# Tuning an antibody Fv against a UPF0102 protein

The target is the UPF0102 protein SAMN04515680_1976 from Actinomycetes.

Target sequence: MAEKDELGRRGEQVAAEWLHENGYTLIDRNWRCPSGELDLVLRHGTTLVFVEVKTRSSLTFGHPFEAITSRKAARLRRLAAAWCREREPGAVAVRIDAIAVTDAWSDRPVVEHLTGIA

Starting design: VH: EVQLVQSGAEVKKPGASVKVSCKASGYTFTLYPMHWVRQAPGQGLEWIGYIWPEDGTTTYRRKFQGRVTMTADTSTSTVYMELSSLRSEDTAVYYCARLGMTFTSFGYWGQGTLVTVSS VL: DVQVTQSPSSLSASVGDRVTITCRSSQSSPPGSTAGSISWYLHKPGKAPQLLIYETSKRASGVPDRFSGSGSGTDFTLTISSLQPEDFATYYCQQNKVKSSTFGQGTKVEIK

Predicted structure:
């Protein structure tokens, strides 16, 4: 449990730094409400982007994004709406993305970014 | 390791302005907002606001709106807080602070800068 | 505006005592939520504040296990299970991730 939490936090840090280097501005992370949680909230230009981070120690099975279902995407959209109701960011475009981080503790983690998953 | 090093103590007259600096090291400066918090003598901690160094976006507590200006210099990894129209009740120790990894609390603090406003 | 009130404002205790400080917020914080969760800080004169507890119940790195936090809704508690000489200080709660960050007024813990 603690080991999975540490790996997840490392993967989120890698993702946040990667997104920053790619022109994103971090706004929030690890936001929770009764119905779920959001990993990273960022701005890219005028777009508010909510990023789900998946972290793995290696690529031993399948592709990192194969488990993002329409149910998961819908849940993320509801959580993004809840975040916006709380933070009141104004009239902004909203986008849901995913990032897969592999080998998060290595010197050269592998980062894959899928835009617009919802 | 994350370090926040602030400028030295200041003595100011009422009506003047003060500008306190906070130099950050040990992390990606533009990835995190920088907050400011003060403590007047005999009083509790009071949040002032924050700045995002990446684009200069600020949010100020309503009490300070119109008197506080925060800026950032990414080339020196330094944040500044300027407070104008100083009054005696602005005498305080001013701290810069950065959120921890989960963005739920202030995990890192500068050493504090005493600003004294006296006639 | 969110209001955060601590009680007591001050207390006196002996080394080894169990100390409990409460923090009450005008904004409810459901269990497991980061919005409205409480952080606790220790502050000594001439030093920067030190984070003790974040997200209501999680200890910050390096903080002894005699410090614990709990609560939900509007009522939150910091407990020091066995007070040590280095623990007398002023303690602040802070409600997180609301429109404005709000500290409680502080609780001064004095050794008898």
């Amino acid at each position: 449990m603690a080991e999975k939490d540490e790996l997840g936090r490392r993967g989120e840090q890698v993702a946040a730094e990667w997104l920053h280097e790619n022109g994103y501005t971090l706004i929030d992370r690890n936001w929770r409400c009764p119905s779920g949680e959001l990993d990273l909230v960022l701005r890219h230009g005028t777009t508010l982007v909510f990023v789900e981070v998946k972290t793995r120690s290696s690529l031993t099975f399948g592709h990192p994004f194969e488990a993002i279902t329409s149910r998961k995407a819908a849940r993320l959209r509801r959580l993004a709406a809840a975040w916006c109701r709380e933070r009141e960011p104004g009239a902004v475009a909203v986008r849901i993305d995913a990032i897969a981080v592999t080998d998060a503790w290595s010197d050269r983690p592998v980062v894959e970014h899928l835009t617009g998953i919802a | 390791e994350v370090q926040l090093v602030q400028s030295g103590a200041e003595v100011k007259k009422p009506g003047a302005s003060v500008k306190v600096s906070c130099k950050a090291s040990g992390y990606t400066f533009t990835l995190y907002p920088m907050h400011w918090v003060r403590q007047a003598p005999g009083q509790g901690l009071e949040w002032i606001g924050y700045i995002w160094p990446e684009d200069g976006t600020t949010t100020y507590r309503r009490k300070f709106q119109g008197r506080v200006t925060m800026t950032a210099d990414t080339s020196t990894s330094t944040v500044y807080m300027e407070l104008s129209s100083l009054r005696s009740e602005d005498t305080a120790v001013y701290y810069c602070a950065r959120l921890g990894m989960t963005f739920t609390s202030f995990g890192y603090w500068g050493q504090g800068t005493l600003v004294t406003v006296s006639s | 505006d969110v209001q955060v009130t601590q009680s007591p404002s001050s207390l006196s205790a002996s080394v080894g005592d169990r100390v409990t400080i409460t923090c009450r917020s005008s904004q409810s914080s459901p269990p497991g939520s980061t919005a409205g969760s409480i952080s606790w800080y220790l502050h000594k004169p001439g030093k920067a504040p030190q984070l003790l507890i974040y997200e209501t119940s999680k200890r910050a790195s390096g903080v002894p296990d005699r410090f614990s936090g709990s609560g939900s809704g509007t009522d939150f508690t910091l407990t020091i299970s066995s007070l040590q000489p280095e623990d007398f200080a002023t303690y602040y709660c802070q409600q997180n991730k609301v429109k404005s960050s709000t500290f409680g007024q502080g609780t001064k813990v004095e050794i008898k």

All structures and binding changes here are computer predictions, not laboratory measurements.

## 1. H:M101Y

Problem: What does H:M101Y do in CDR-H3? (H: and L: mark the antibody's heavy and light chains, each numbered sequentially; unprefixed residues are the target's.)

Solution: The mutation is computed to be favorable, and this design becomes the current lead. Tyrosine keeps methionine's backbone hydrogen bond to R29, adds packing against R9 and R29, and hydrogen-bonds to E12. A flat ring probably suits the broad faces of these arginines.

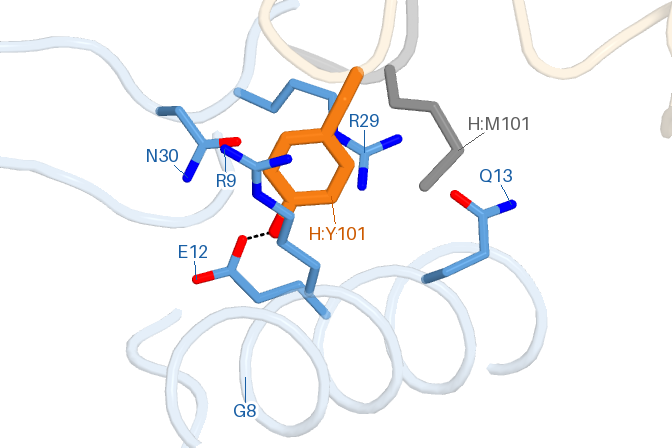
H:M101Y near R9, E12 and R29, with the old side chain gray, the new one orange and target residues blue. Throughout, dashed lines are the polar contacts of just the one model drawn; only those that persist from model to model count as bonds in the text.

## 2. L:P30E

Problem: How does L:P30E, an added acid in CDR-L1, fare?

Solution: It is computed to be about neutral, so the lead keeps proline. Either residue rests against P34 in a target loop, and the new charge finds no evident partner.

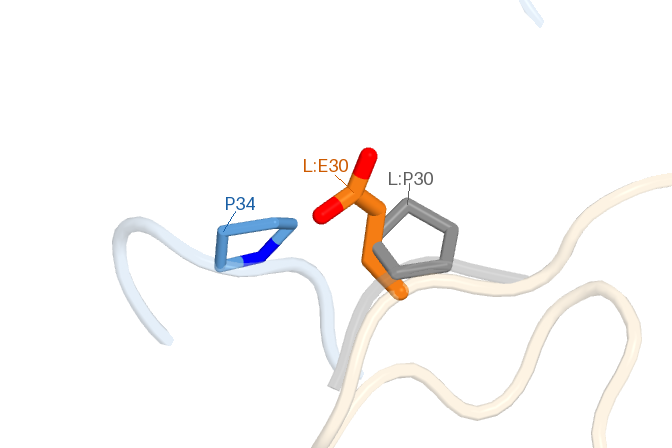
L:P30E beside P34.

## 3. H:Y32D

Problem: What happens when H:Y32D trades a CDR-H1 ring for a short acid?

Solution: The calculation strongly disfavors it. In the lead, tyrosine hydrogen-bonds to Q13 and R29, bridging a helix and a strand. Aspartate is probably too short to do so, and the variant has no reliable predicted placement.

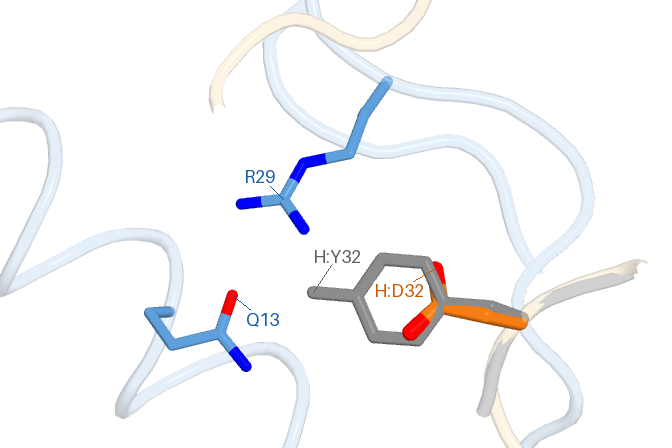
H:Y32D overlaid on the earlier design's pose, with Q13 and R29.

## 4. H:E54L and H:Y101K

Problem: What comes of pairing H:E54L in CDR-H2 with H:Y101K?

Solution: The pair is computed to be highly unfavorable, and its binding mode is uncertain. H:E54 only grazes H20 and T25, whereas H:Y101 lies against R9 and R29. Those arginines might repel lysine, but the two mutations' effects cannot be separated.

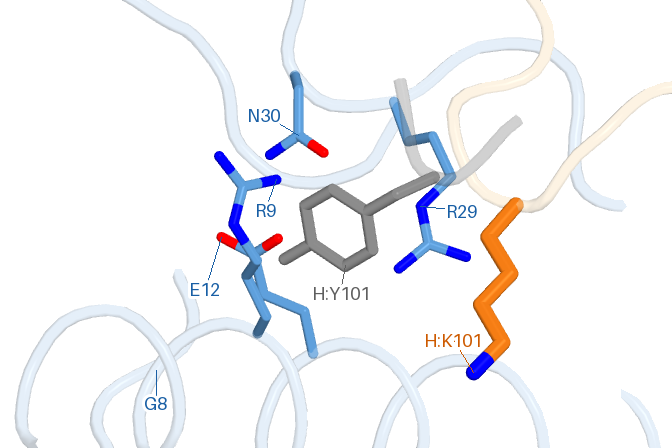
H:Y101K near R9, E12 and R29.

## 5. H:F103Y

Problem: Does the hydroxyl added by H:F103Y matter in CDR-H3?

Solution: Yes, it is strongly disfavored by the calculation. Phenylalanine lies along the target strand at L26, I27, D28 and R29. There may be neither room nor a partner for a hydroxyl, though the variant's structure is too uncertain to tell.

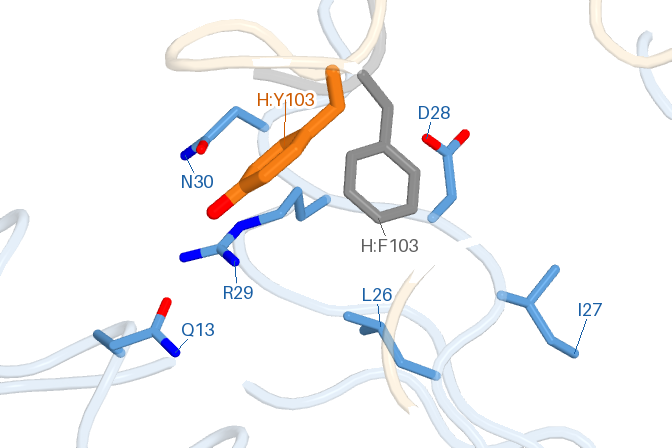
H:F103Y superimposed on the earlier design's pose, along L26 to N30.

## 6. H:Y32E and H:E54V

Problem: How do H:Y32E and H:E54V perform together?

Solution: They are computed to be very unfavorable, leaving no dependable picture of the complex. The design gives up the tyrosine that bonds to Q13 and R29 and puts a nonpolar branch near H20 and T25. Either change could contribute.

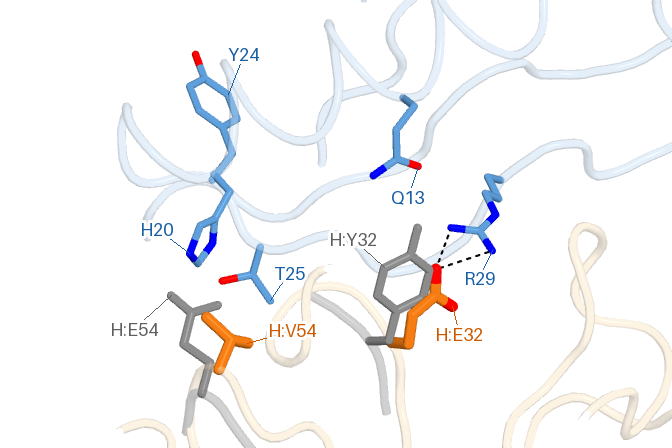
H:Y32E and H:E54V with Q13, H20, T25 and R29.

## 7. H:Y32E

Problem: What does H:Y32E do alone?

Solution: It too is strongly disfavored by the calculation, so a large loss does not require H:E54V. Its contacts cannot be assigned, but even a longer acid that might pair with R29 appears unable to replace tyrosine's bridge to Q13.

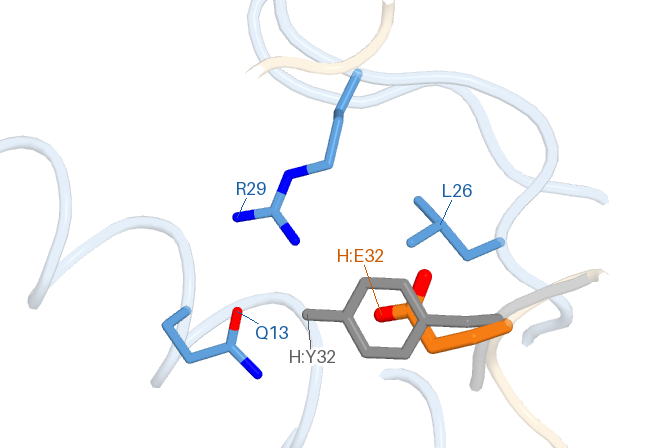
H:Y32E laid over the earlier design's pose, with Q13, L26 and R29.

## 8. H:T28K and H:Y32H

Problem: What about two CDR-H1 mutations, H:T28K and H:Y32H?

Solution: This design is computed to be highly unfavorable and cannot be placed with confidence. H:T28 only brushes E17 and H20, and lysine could in principle pair with E17. Histidine keeps a ring but lacks tyrosine's reach toward Q13 and R29, a plausible cause that this pair does not isolate.

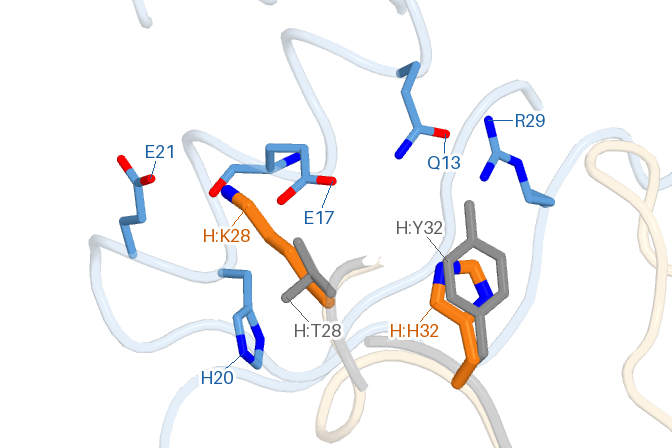
H:T28K and H:Y32H on the earlier design's pose, with Q13, E17, H20 and R29.

## 9. H:F103D and L:E55D

Problem: What follows from combining H:F103D with L:E55D in CDR-L2?

Solution: The calculation heavily disfavors the combination and leaves its geometry unresolved. One mutation removes the ring covering L26 to R29, while the other shortens the acid that forms a salt bridge with R32. Both could be costly.

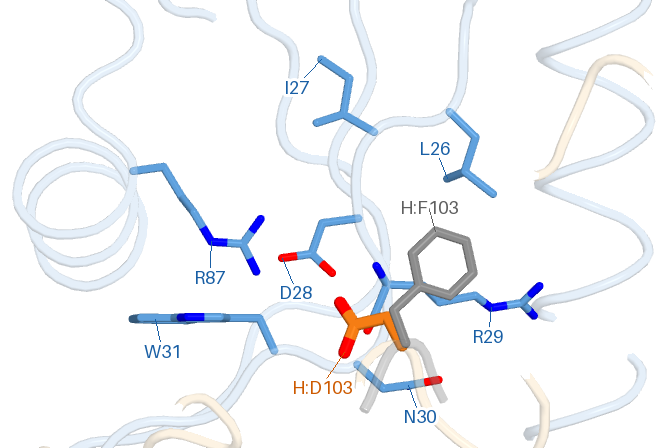
H:F103D overlaid on the earlier design's pose, with L26 to W31 and R87.

## 10. H:F103D

Problem: How does H:F103D fare by itself?

Solution: It is again computed to be very unfavorable, which leaves the effect of L:E55D unknown. No trustworthy pose emerges, but aspartate probably sacrifices the ring's packing while bringing a like charge near D28.

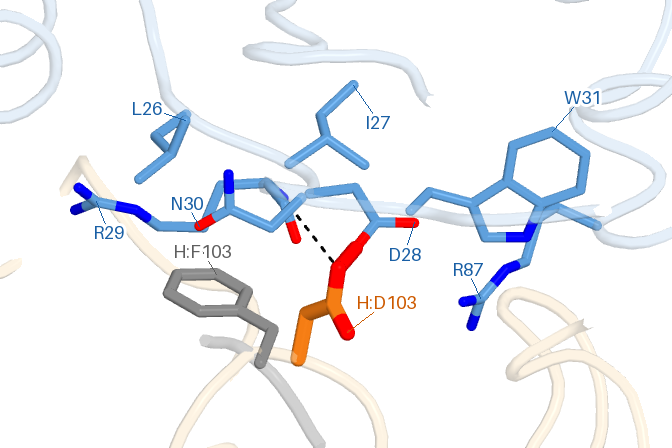
H:F103D with L26 to W31 and R87.

## 11. L:Y54F

Problem: Does the hydroxyl removed by the framework mutation L:Y54F matter?

Solution: The calculation is essentially indifferent, and tyrosine stays. Its hydrogen bond to R9 disappears and phenylalanine makes no lasting target contact, so that bond seems to contribute little.

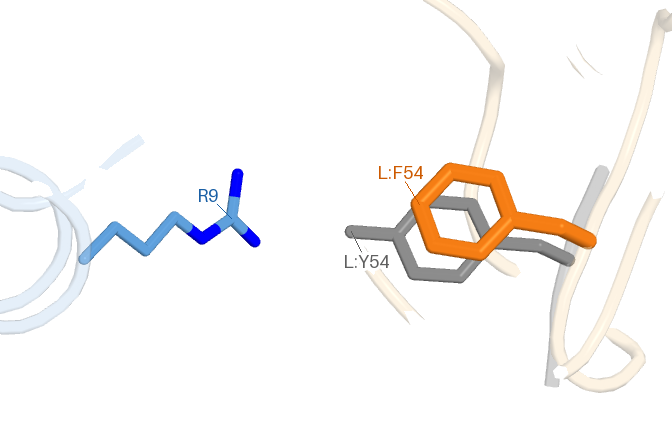
L:Y54F with R9.

## 12. H:Y101R

Problem: What happens when H:Y101R places arginine in CDR-H3?

Solution: The mutation is strongly disfavored by the calculation, and the new contacts are uncertain. Arginine could pair with E12, tyrosine's hydrogen-bond partner, but losing the ring and adding positive charge beside R9 and R29 probably outweigh that.

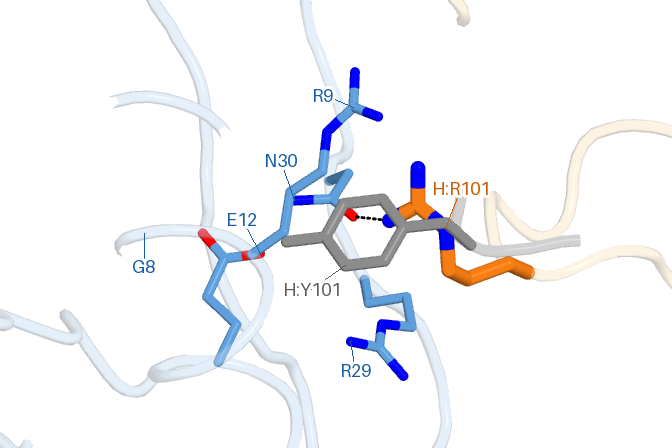
H:Y101R near R9, E12 and R29.

## 13. H:E54Q and H:Y101F

Problem: What do two conservative mutations, H:E54Q and H:Y101F, do together?

Solution: They are computed to be favorable, and both enter the current lead. Where glutamate only skimmed the surface, H:Q54 packs against H20 and hydrogen-bonds to T25. H:F101 trades the E12 hydrogen bond for packing, while retaining both arginine contacts and the backbone bond to R29. The hydroxyl looks dispensable, although neither mutation can be credited alone.

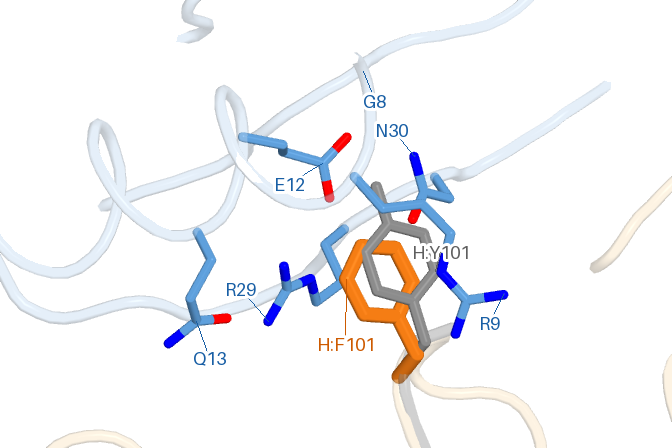
H:Y101F with R9, E12, Q13 and R29.

## 14. H:W52N

Problem: How does shrinking a CDR-H2 side chain with H:W52N play out?

Solution: The calculation favors it, making this the current lead. Tryptophan packed against L26 and I27, while asparagine scarcely reaches T25 and L26. Nearby H:Q54, however, gains packing against T25 and a hydrogen bond to the Y24 backbone. Removing bulk may let the loop settle more closely.

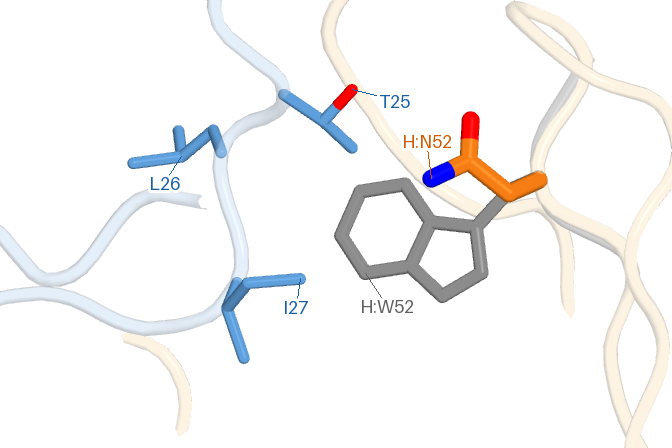
H:W52N beside T25, L26 and I27.

## 15. H:T102I and L:G32S

Problem: What is the effect of H:T102I in CDR-H3 with L:G32S in CDR-L1?

Solution: The pair is computed to be highly unfavorable, with no clear binding mode. In the lead, H:T102 rests against N30 and L:G32 lightly touches R32. These modest contacts do not explain so large a loss or reveal which mutation causes it.

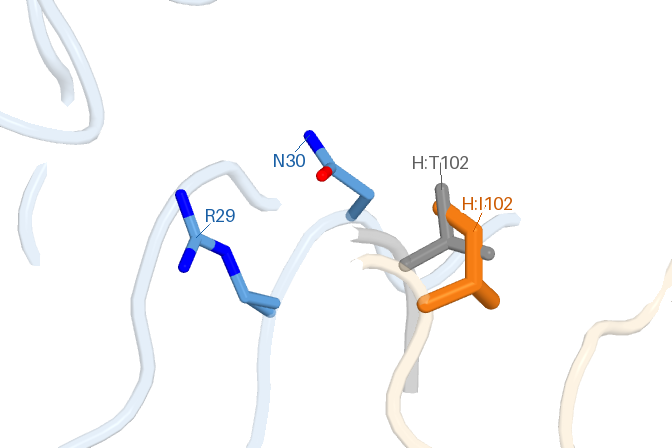
H:T102I near R29 and N30.

## 16. H:F103V

Problem: How does a smaller nonpolar residue, H:F103V, compare?

Solution: It is strongly disfavored by the calculation, and its placement is uncertain. Valine probably cannot cover L26 to R29 as the ring does, so hydrophobicity alone seems insufficient.

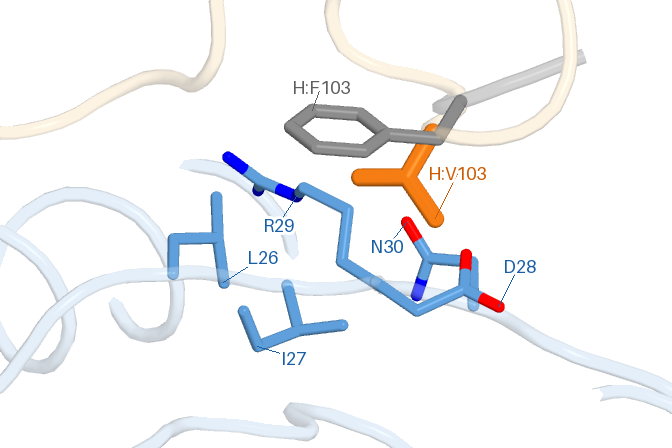
H:F103V along L26 to N30.

## 17. H:F103G

Problem: What if H:F103G removes that side chain entirely?

Solution: The result is computed to be very unfavorable, without a reliable structure. Glycine has no side chain to lay against L26 to R29 and may also loosen CDR-H3.

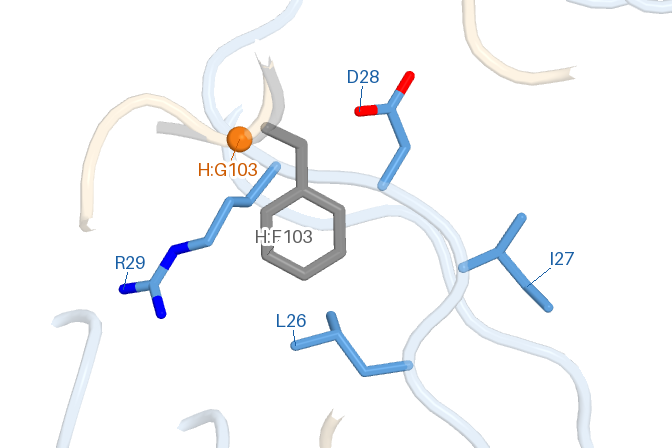
H:F103G superimposed on the earlier design's pose, with L26 to R29.

## What this target wants

Design 14 is the best of the series, with predicted binding far better than the start and a moderately confident modelled interface. It carries H:W52N, H:E54Q and H:M101F.

Final design: VH: EVQLVQSGAEVKKPGASVKVSCKASGYTFTLYPMHWVRQAPGQGLEWIGYINPQDGTTTYRRKFQGRVTMTADTSTSTVYMELSSLRSEDTAVYYCARLGFTFTSFGYWGQGTLVTVSS VL: DVQVTQSPSSLSASVGDRVTITCRSSQSSPPGSTAGSISWYLHKPGKAPQLLIYETSKRASGVPDRFSGSGSGTDFTLTISSLQPEDFATYYCQQNKVKSSTFGQGTKVEIK

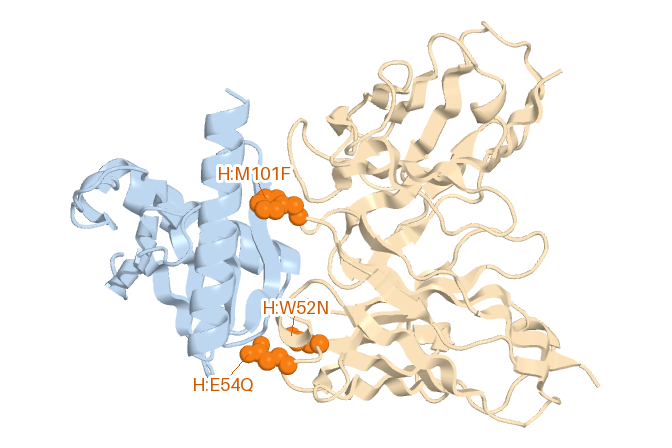
The final complex, with the target pale blue, the binder pale orange and side chains that differ from the start as orange spheres.

The predictions favor three aromatic residues around R29. H:Y32 links it to Q13, phenylalanine or tyrosine at H:101 packs against it and R9, and H:F103 covers the strand from L26 to R29. In CDR-H2, they favor the smaller H:N52 alongside a neutral, polar H:Q54 that reaches H20, Y24 and T25.

The modelled interface also includes CDR-H1 contacts with E17 and H20, L:T34 against W31 and R32, and the L:E55 salt bridge to R32, though none of these is tested alone. L:P30 and L:Y54 each tolerate the one substitution tried.

The predictions argue against acids at H:32, positive charge at H:101, and every replacement tried for H:F103, even tyrosine.